Biochemist: How does an antibody grip a surface where lysines and aspartates sit among leucines and the exposed backbone of a strand? That is the problem posed by this site on quinol monooxygenase YgiN, from Cytophagales. The binder is an Fv with a heavy chain (HC) and a light chain (LC), and every chain is numbered sequentially.

Target: MALSTEQAFSQPKPQLVRMAQIVVDPAQLEAYNAALKEEIDASIRLEPGVLTLYAMSEKDNPTHITILEIYADSAAYKAHIQTPHFLKYKTGTKDMVTSLKLVETVPLIPGMKIKE

Starting design: VH: QVQLVQSGAEVKKPGASVKVSCKASGYDSDEAVISWVRQAPGQGIEWMGWIIPYSGATNYAQKVQGRVTMTTDRSTSTAYMDLRSLRSDDTAVYYCARSQYFEAFGIVYFSGLQVWGQGTTVTVSS VL: DVVMTQSPLSLPVTLGQPASISCRSSQSLLDIFGFNNLNWFQQRPGQSPRRLIYKASSRLSGVPDRFSGSGSGTDFTLKISRVEAEDVGFYYCMQDLQQPLTFGGGTKVEIK

Backbone model:
């Protein structure tokens, strides 16, 4: 066998891919979207390890938001959640979010990129 | 939307224990914290502590430290508050309340108590 | 612990007239991001508390716009612009800046 069992579990560039499914208080939706935009803009600009934070809402249900999150690795994620812009977003929106579900995922096609 | 349904009223003697349940129904959030508070007759609201169902981590208010145990059963989406060595001044309505939480730098932050149970009256009398 | 002091303890009001409830904290509730970590709750007779206001001035969904919160640091106010019969009950402030969470002593609003 060309690869050891240890190498089969240690793939190069193991990205952390997850989804956040968020429900927002309707009265706070505009403020939430503004806070989310500020956080995402800062994250993409300042953190090389944040590869994407793609936020979308359901077409006919704008309080239901999904964020596709891709981090270079788990260390990048841990650094992200300790940034001032992430903390400001979480503390500012903690009362606007009525539900949060974090969905861990396995990429079906390793190395897949969002085309520019 | 989450609803919290609590167990029924209890009458206890001094020195006994009471265990109040709080069952969540509807959509369950991955980042939830359950707080317990109580309200004695004609008095304000006193926070007793919280539990994070996912991890089982707890924090108890100093006034009830040593007499309270908070637990969860994730398979039934139920939180429990067990108060031992009851005294007459433990007579109160006990509420569970659910919030979102996050943790940073070893500190648990959570939203103000967003969803409340209907309350459980506990009467401690001889 | 952060001590929350409310005044008045009892507030008889005339229907259609404004009401004002004060809450003072023993330390600033302003965090490093500039948010005031102060909440207002309403408890109608025989009911669980219901959150009305968070971050001193932000109304939750379903809360009528006659309720408004103001203040910063240590001094906060809940106002009801025109009191209605369903506004009878107890009102509590609560700080969520730090643990333990602490509540004011409450203000009873009643129609005179």
């Amino acid at each position: 066998m060309a690869l050891s069992t240890e190498q089969a579990f240690s793939q190069p560039k193991p990205q952390l891919v997850r989804m956040a499914q968020i429900v927002v208080d309707p009265a706070q939706l505009e403020a939430y979207n503004a806070a989310l935009k500020e956080e995402i803009d800062a994250s993409i600009r300042l953190e090389p390890g944040v590869l994407t934070l793609y936020a979308m809402s359901e077409k006919d249900n704008p309080t239901h938001i999904t964020i596709l999150e891709i981090y270079a690795d788990s260390a990048a994620y841990k650094a992200h959640i300790q940034t001032p812009h992430f903390l400001k977003y979480k503390t500012g929106t903690k009362d606007m979010v009525t539900s949060l579900k974090l969905v861990e995922t396995v990429p079906l096609i390793p190395g897949m990129k969002i085309k520019e | 939307q989450v609803q919290l349904v609590q167990s029924g009223a209890e009458v206890k003697k001094p020195g006994a224990s009471v265990k109040v349940s709080c069952k969540a129904s509807g959509y369950d959030s991955d980042e939830a914290v359950i707080s317990w508070v109580r309200q004695a007759p004609g008095q304000g609201i006193e926070w007793m502590g919280w539990i994070i169902p996912y991890s089982g981590a707890t924090n108890y208010a100093q006034k009830v430290q040593g007499r309270v145990t908070m637990t969860t059963d994730r398979s039934t989406s139920t939180a429990y508050m067990d108060l031992r060595s009851l005294r007459s001044d433990d007579t109160a309505v006990y509420y569970c309340a659910r919030s979102q939480y996050f943790e940073a730098f070893g500190i648990v932050y959570f939203s103000g108590l967003q969803v409340w149970g209907q309350g459980t009256t506990v009467t401690v009398s001889s | 612990d952060v001590v929350m002091t409310q005044s008045p303890l009892s507030l008889p009001v005339t229907l259609g007239q404004p009401a004002s409830i004060s809450c003072r904290s023993s330390q600033s509730l302003l965090d490093i991001f500039g948010f005031n970590n102060l909440n207002w709750f309403q408890q109608r007779p025989g009911q669980s508390p219901r959150r009305l206001i968070y971050k001193a001035s932000s109304r939750l969904s379903g809360v009528p716009d006659r309720f408004s919160g103001s203040g910063s640091g240590t001094d906060f106010t809940l106002k009801i612009s025109r009191v209605e019969a369903e506004d009878v009950g107890f009102y509590y402030c609560m700080q969520d800046l730090q643990q333990p969470l602490t509540f004011g002593g409450g203000t009873k609003v009643e129609i005179k």

Structural biologist: All the structures and outcomes here are computed predictions, untested by experiment. At the start, HC CDR1 lies along the target strand around L100, HC CDR3 covers the helical stretch around K94, and LC CDR1 rests on target L87 to G92. LC CDR2 and nearby framework reach target D95 and D25 to Q28. Each step is compared with the incumbent, the best design so far.

Biochemist: What does LC N37D, in CDR1, do?

Structural biologist: It is predicted to bind worse. LC N37 only grazes target K94, and the aspartate, despite its complementary charge, makes no stable contact. LC K55 also loses its packing on target G92. Apparently an acid gains nothing simply from being near a lysine.

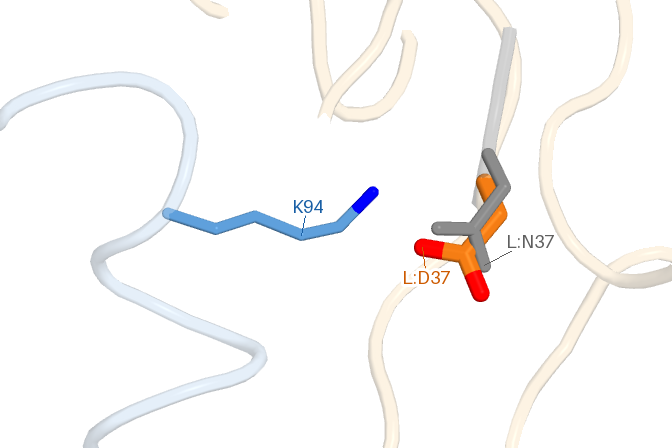
LC N37D near target K94, with the old side chain gray, the new one orange and target residues blue. The close-ups each come from a single predicted structure, whose polar contacts are dashed; some don't hold up in repeat predictions, and the text doesn't count them.

Biochemist: How about HC S29Y in CDR1 with LC R59Y in CDR2?

Structural biologist: The pair is strongly disfavored by the calculation. In the incumbent, HC S29 hydrogen-bonds to the backbone of target L100, and LC R59 uses its own backbone to bond with target Q28. With the tyrosines, no reliable complex emerges. A ring may not fit where the serine sits, but either substitution could be responsible.

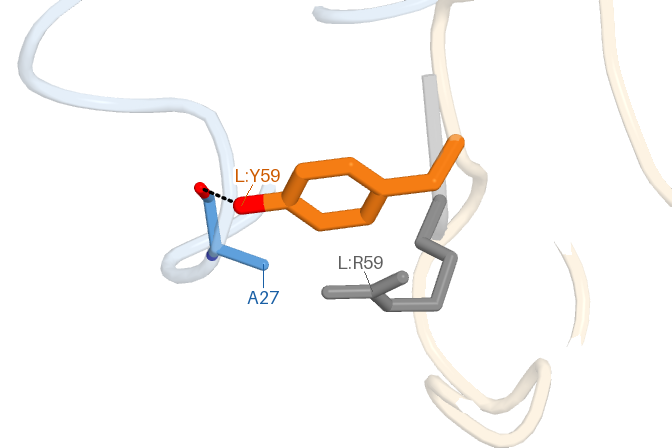
LC R59Y with target A27.

Biochemist: And LC F33Y, in CDR1?

Structural biologist: It is essentially level by the score, so the incumbent stays. Both rings lie against target L87, K88 and T91, and the hydroxyl finds no evident partner.

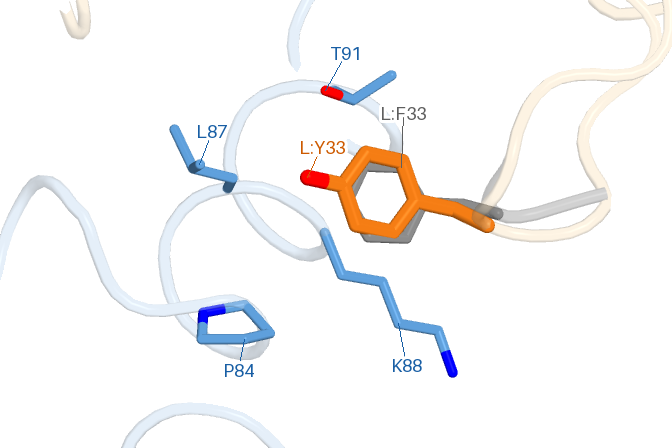
LC F33Y with target P84, L87, K88 and T91.

Biochemist: What comes of HC Q100M, in CDR3?

Structural biologist: This is a better predicted binder and becomes the incumbent. The glutamine hydrogen-bonds to the backbone of target T98, whereas methionine packs along target V97, T98, S99 and L100. HC R98 now bonds to the T98 backbone instead. The likely benefit is added nonpolar contact while that backbone keeps a partner.

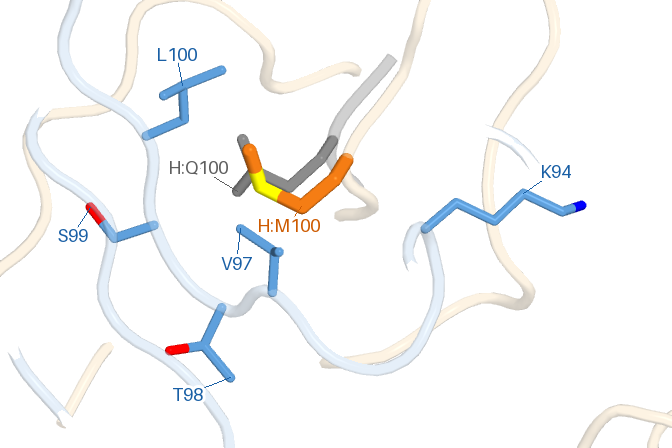
HC Q100M with target K94 and V97 to L100.

Biochemist: Next, HC F110Y and S111R, both in CDR3?

Structural biologist: Together they are predicted to bind much worse. HC F110's backbone bond to target K94 disappears. HC S111 sits against target K94 and D95, but arginine reaches toward T91 and K94. Despite new contacts to K94 elsewhere, HC G112 loses its bond to target D95, and HC M100 leaves target V97 and S99. I suspect the extra bulk displaces the loop, though the effects cannot be separated.

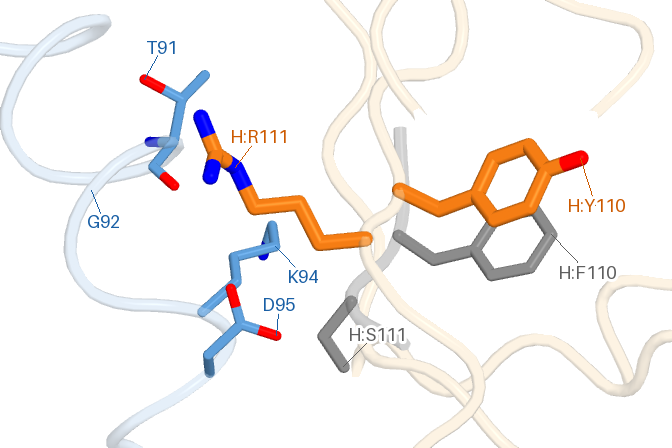
HC S111R and F110Y with target T91, G92, K94 and D95.

Biochemist: What about HC E31M in CDR1, with HC F102D and Q114V in CDR3?

Structural biologist: That design is far inferior by the score. In the incumbent, HC E31 rests on target L100, HC F102 covers target K90 and T91, and HC Q114 bonds to the backbone of target V97. The variant has no dependable binding arrangement to inspect. Trading an aromatic face for a charge could be costly, but this step isolates nothing.

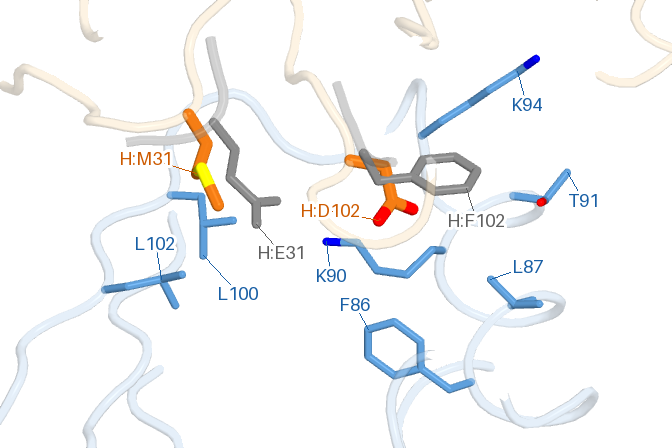
HC F102D and E31M with target L87, K90, T91, K94 and L100.

Biochemist: And HC F110I with LC D96N, one in each CDR3?

Structural biologist: The calculation favors them, and both are carried forward. HC F110's backbone bond and LC D96's salt bridge, both to target K94, give way to glancing contacts. However, the asparagine removes a negative charge close to target D95, and LC K55, no longer close to the like charge of K94, shifts its hydrogen bond from the target's T91 backbone to that of G92. Reduced repulsion may outweigh the lost bonds, though neither substitution can be credited alone.

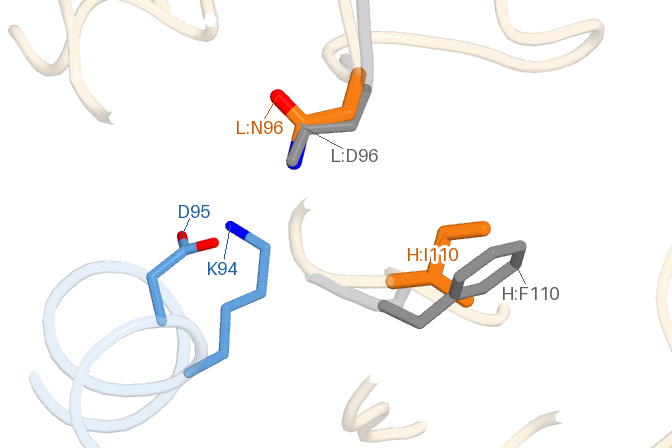
LC D96N and HC F110I with target K94 and D95.

Biochemist: How do HC D30M in CDR1 and HC M100E fare?

Structural biologist: They make a much poorer predicted binder. HC M30 keeps the backbone pairing with target L100 but lacks the aspartate's hydrogen bond to the target's L102 backbone. Glutamate merely brushes the region where HC M100 packs on target V97 and S99, and HC F102 loses target K94. A charge probably suits the valine poorly, although both changes may contribute.

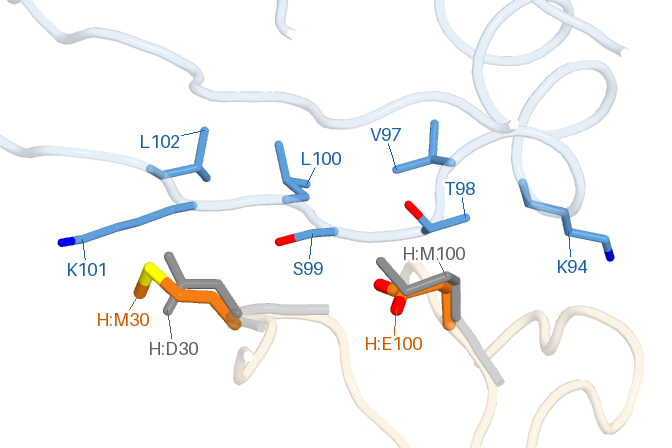
HC D30M and M100E with target K94 and V97 to L102.

Biochemist: Suppose HC D30Y and I110V come with LC F35V, in CDR1?

Structural biologist: The combination is inferior by the score. Tyrosine gives up HC D30's bonds to the target strand, and HC E31 loses a salt bridge to target K90. HC position 110 stays marginal. LC F35 spans target K88, T91 and G92, while valine reaches only T91. Either the strand or the helix losses could account for it.

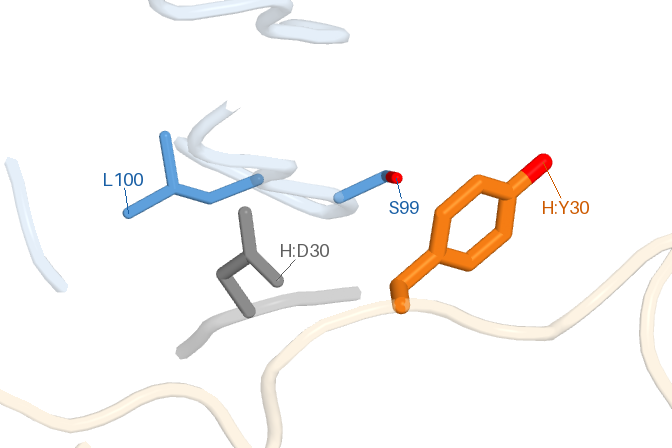
HC D30Y with target S99 and L100, the old binder laid onto the new pose.

Biochemist: What happens with HC D30T and LC F33V?

Structural biologist: Predicted binding is much worse. Threonine preserves the aspartate's strand contacts, although HC E31 again loses target K90. LC V33 no longer reaches target L87, and neighboring LC F35 comes off target K88 and T91. That suggests the ring at LC 33 supports the whole patch, but the valine is not tested alone.

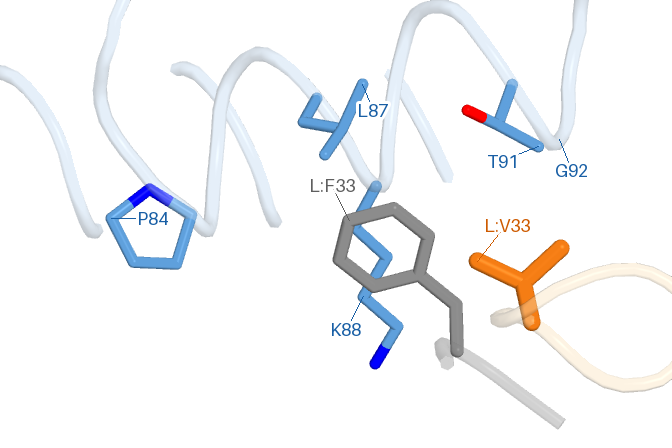
LC F33V with target P84, L87, K88, T91 and G92.

Biochemist: And LC I32K, in CDR1?

Structural biologist: The prediction is about unchanged, and the incumbent stands. Neither side chain makes lasting contact with the target. LC S61 gains a backbone bond to target D25, with no apparent benefit.

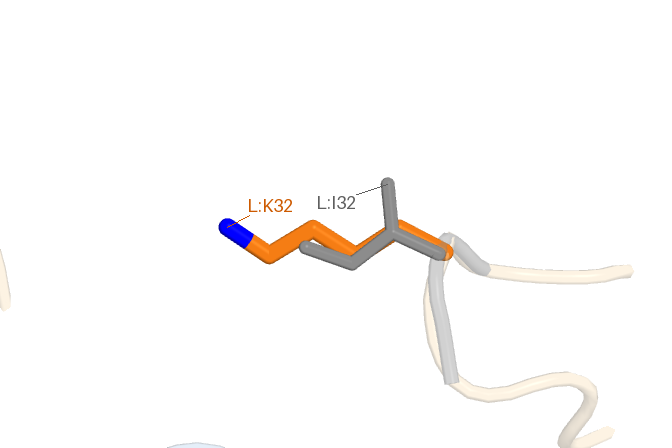
LC I32K, with no target residue close enough to draw.

Biochemist: What does LC F35Q do?

Structural biologist: It is disfavored by the calculation. Glutamine only skims target T91 and G92, where the ring packs, and loses K88. HC CDR3 gains some helix contacts, but HC M100 loses target V97 and S99. As the valine also suggests, this position seems to need a broad nonpolar face.

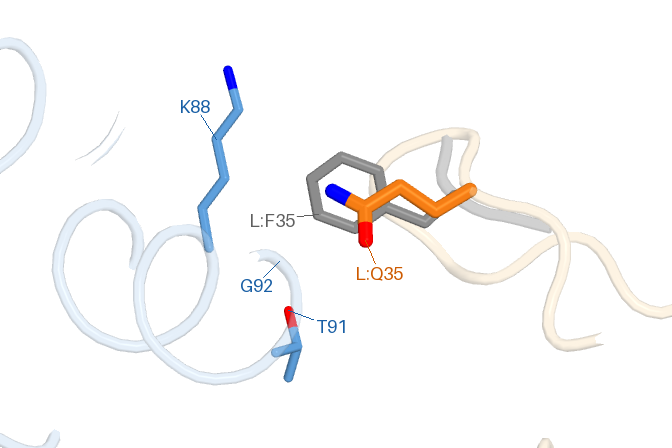
LC F35Q with target K88, T91 and G92.

Biochemist: How about HC R98N and I110H, in CDR3?

Structural biologist: That variant is a poorer predicted binder. Asparagine loses the arginine's bond to the target's T98 backbone, while histidine, like isoleucine, hardly meets target K94. A new salt bridge from HC D28 to target K101 does not rescue it. The arginine's reach plausibly matters, though the histidine may share the blame.

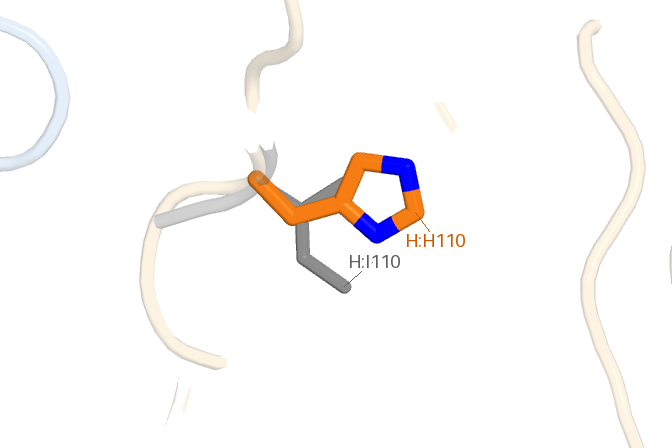
HC I110H, with no target residue close enough to draw.

Biochemist: And HC Y54E in CDR2, with HC S111A and LC I32K?

Structural biologist: This design is superior by the score and becomes the incumbent. HC 54 and LC 32 have no persistent target contact before or after, and HC A111 packs on target K94 and D95 just as serine does. LC I32K alone is neutral and brings the same LC S61 bond seen here, so the gain probably involves the HC changes. The contacts do not explain it.

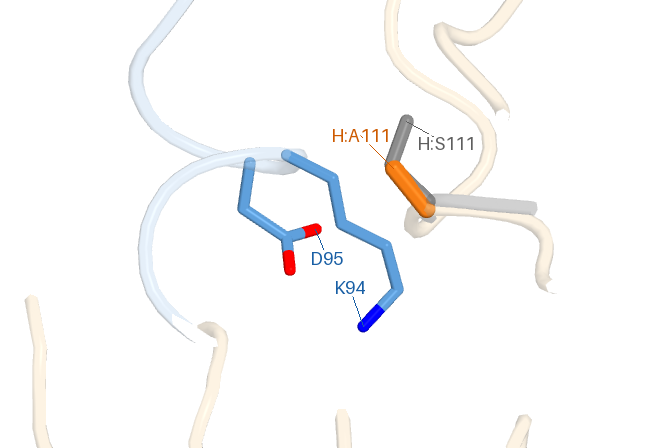
HC S111A with target K94 and D95.

Biochemist: Which design is best overall?

Structural biologist: That one, with HC Y54E, Q100M, F110I and S111A, and LC I32K and D96N. It is predicted to bind far better than the start, with a confidently modelled interface.

Final design: VH: QVQLVQSGAEVKKPGASVKVSCKASGYDSDEAVISWVRQAPGQGIEWMGWIIPESGATNYAQKVQGRVTMTTDRSTSTAYMDLRSLRSDDTAVYYCARSMYFEAFGIVYIAGLQVWGQGTTVTVSS VL: DVVMTQSPLSLPVTLGQPASISCRSSQSLLDKFGFNNLNWFQQRPGQSPRRLIYKASSRLSGVPDRFSGSGSGTDFTLKISRVEAEDVGFYYCMQNLQQPLTFGGGTKVEIK

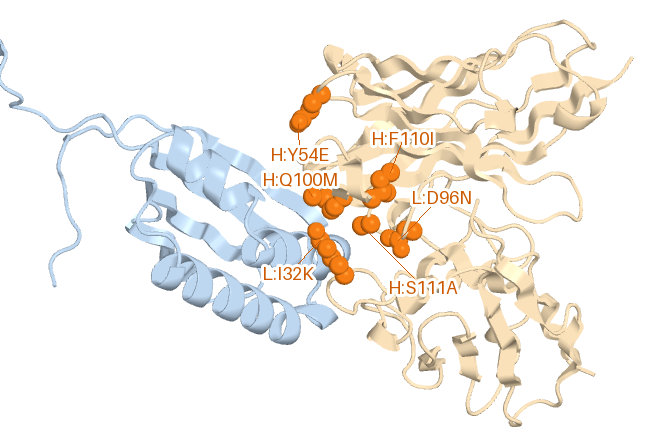
The final complex, with the target pale blue, the binder pale orange and side chains that differ from the start as orange spheres.

Biochemist: So what does this target want from a binder?

Structural biologist: The predictions favor aromatic faces over the target helix from L87 to K94, supplied by LC F33, LC F35 and HC F102, with tyrosine tolerated at LC 33. Along the target strand, they favor methionine at HC 100 against V97, with backbone hydrogen bonds from HC R98 and the compact, polar HC S29 and D30. The best design also keeps HC 111 small and LC 96 neutral, pairs HC E31 with target K90 and LC R51 with target D95, and holds target D25 to Q28 through LC Y54, R59 and S61.

The calculations argue against an acid at LC 37 and glutamine at LC 35. Less firmly, since these come in combinations, they discourage shrinking the aromatic rings on the helix, adding bulk at HC 29 or 111, and placing an acid at HC 100 or 102.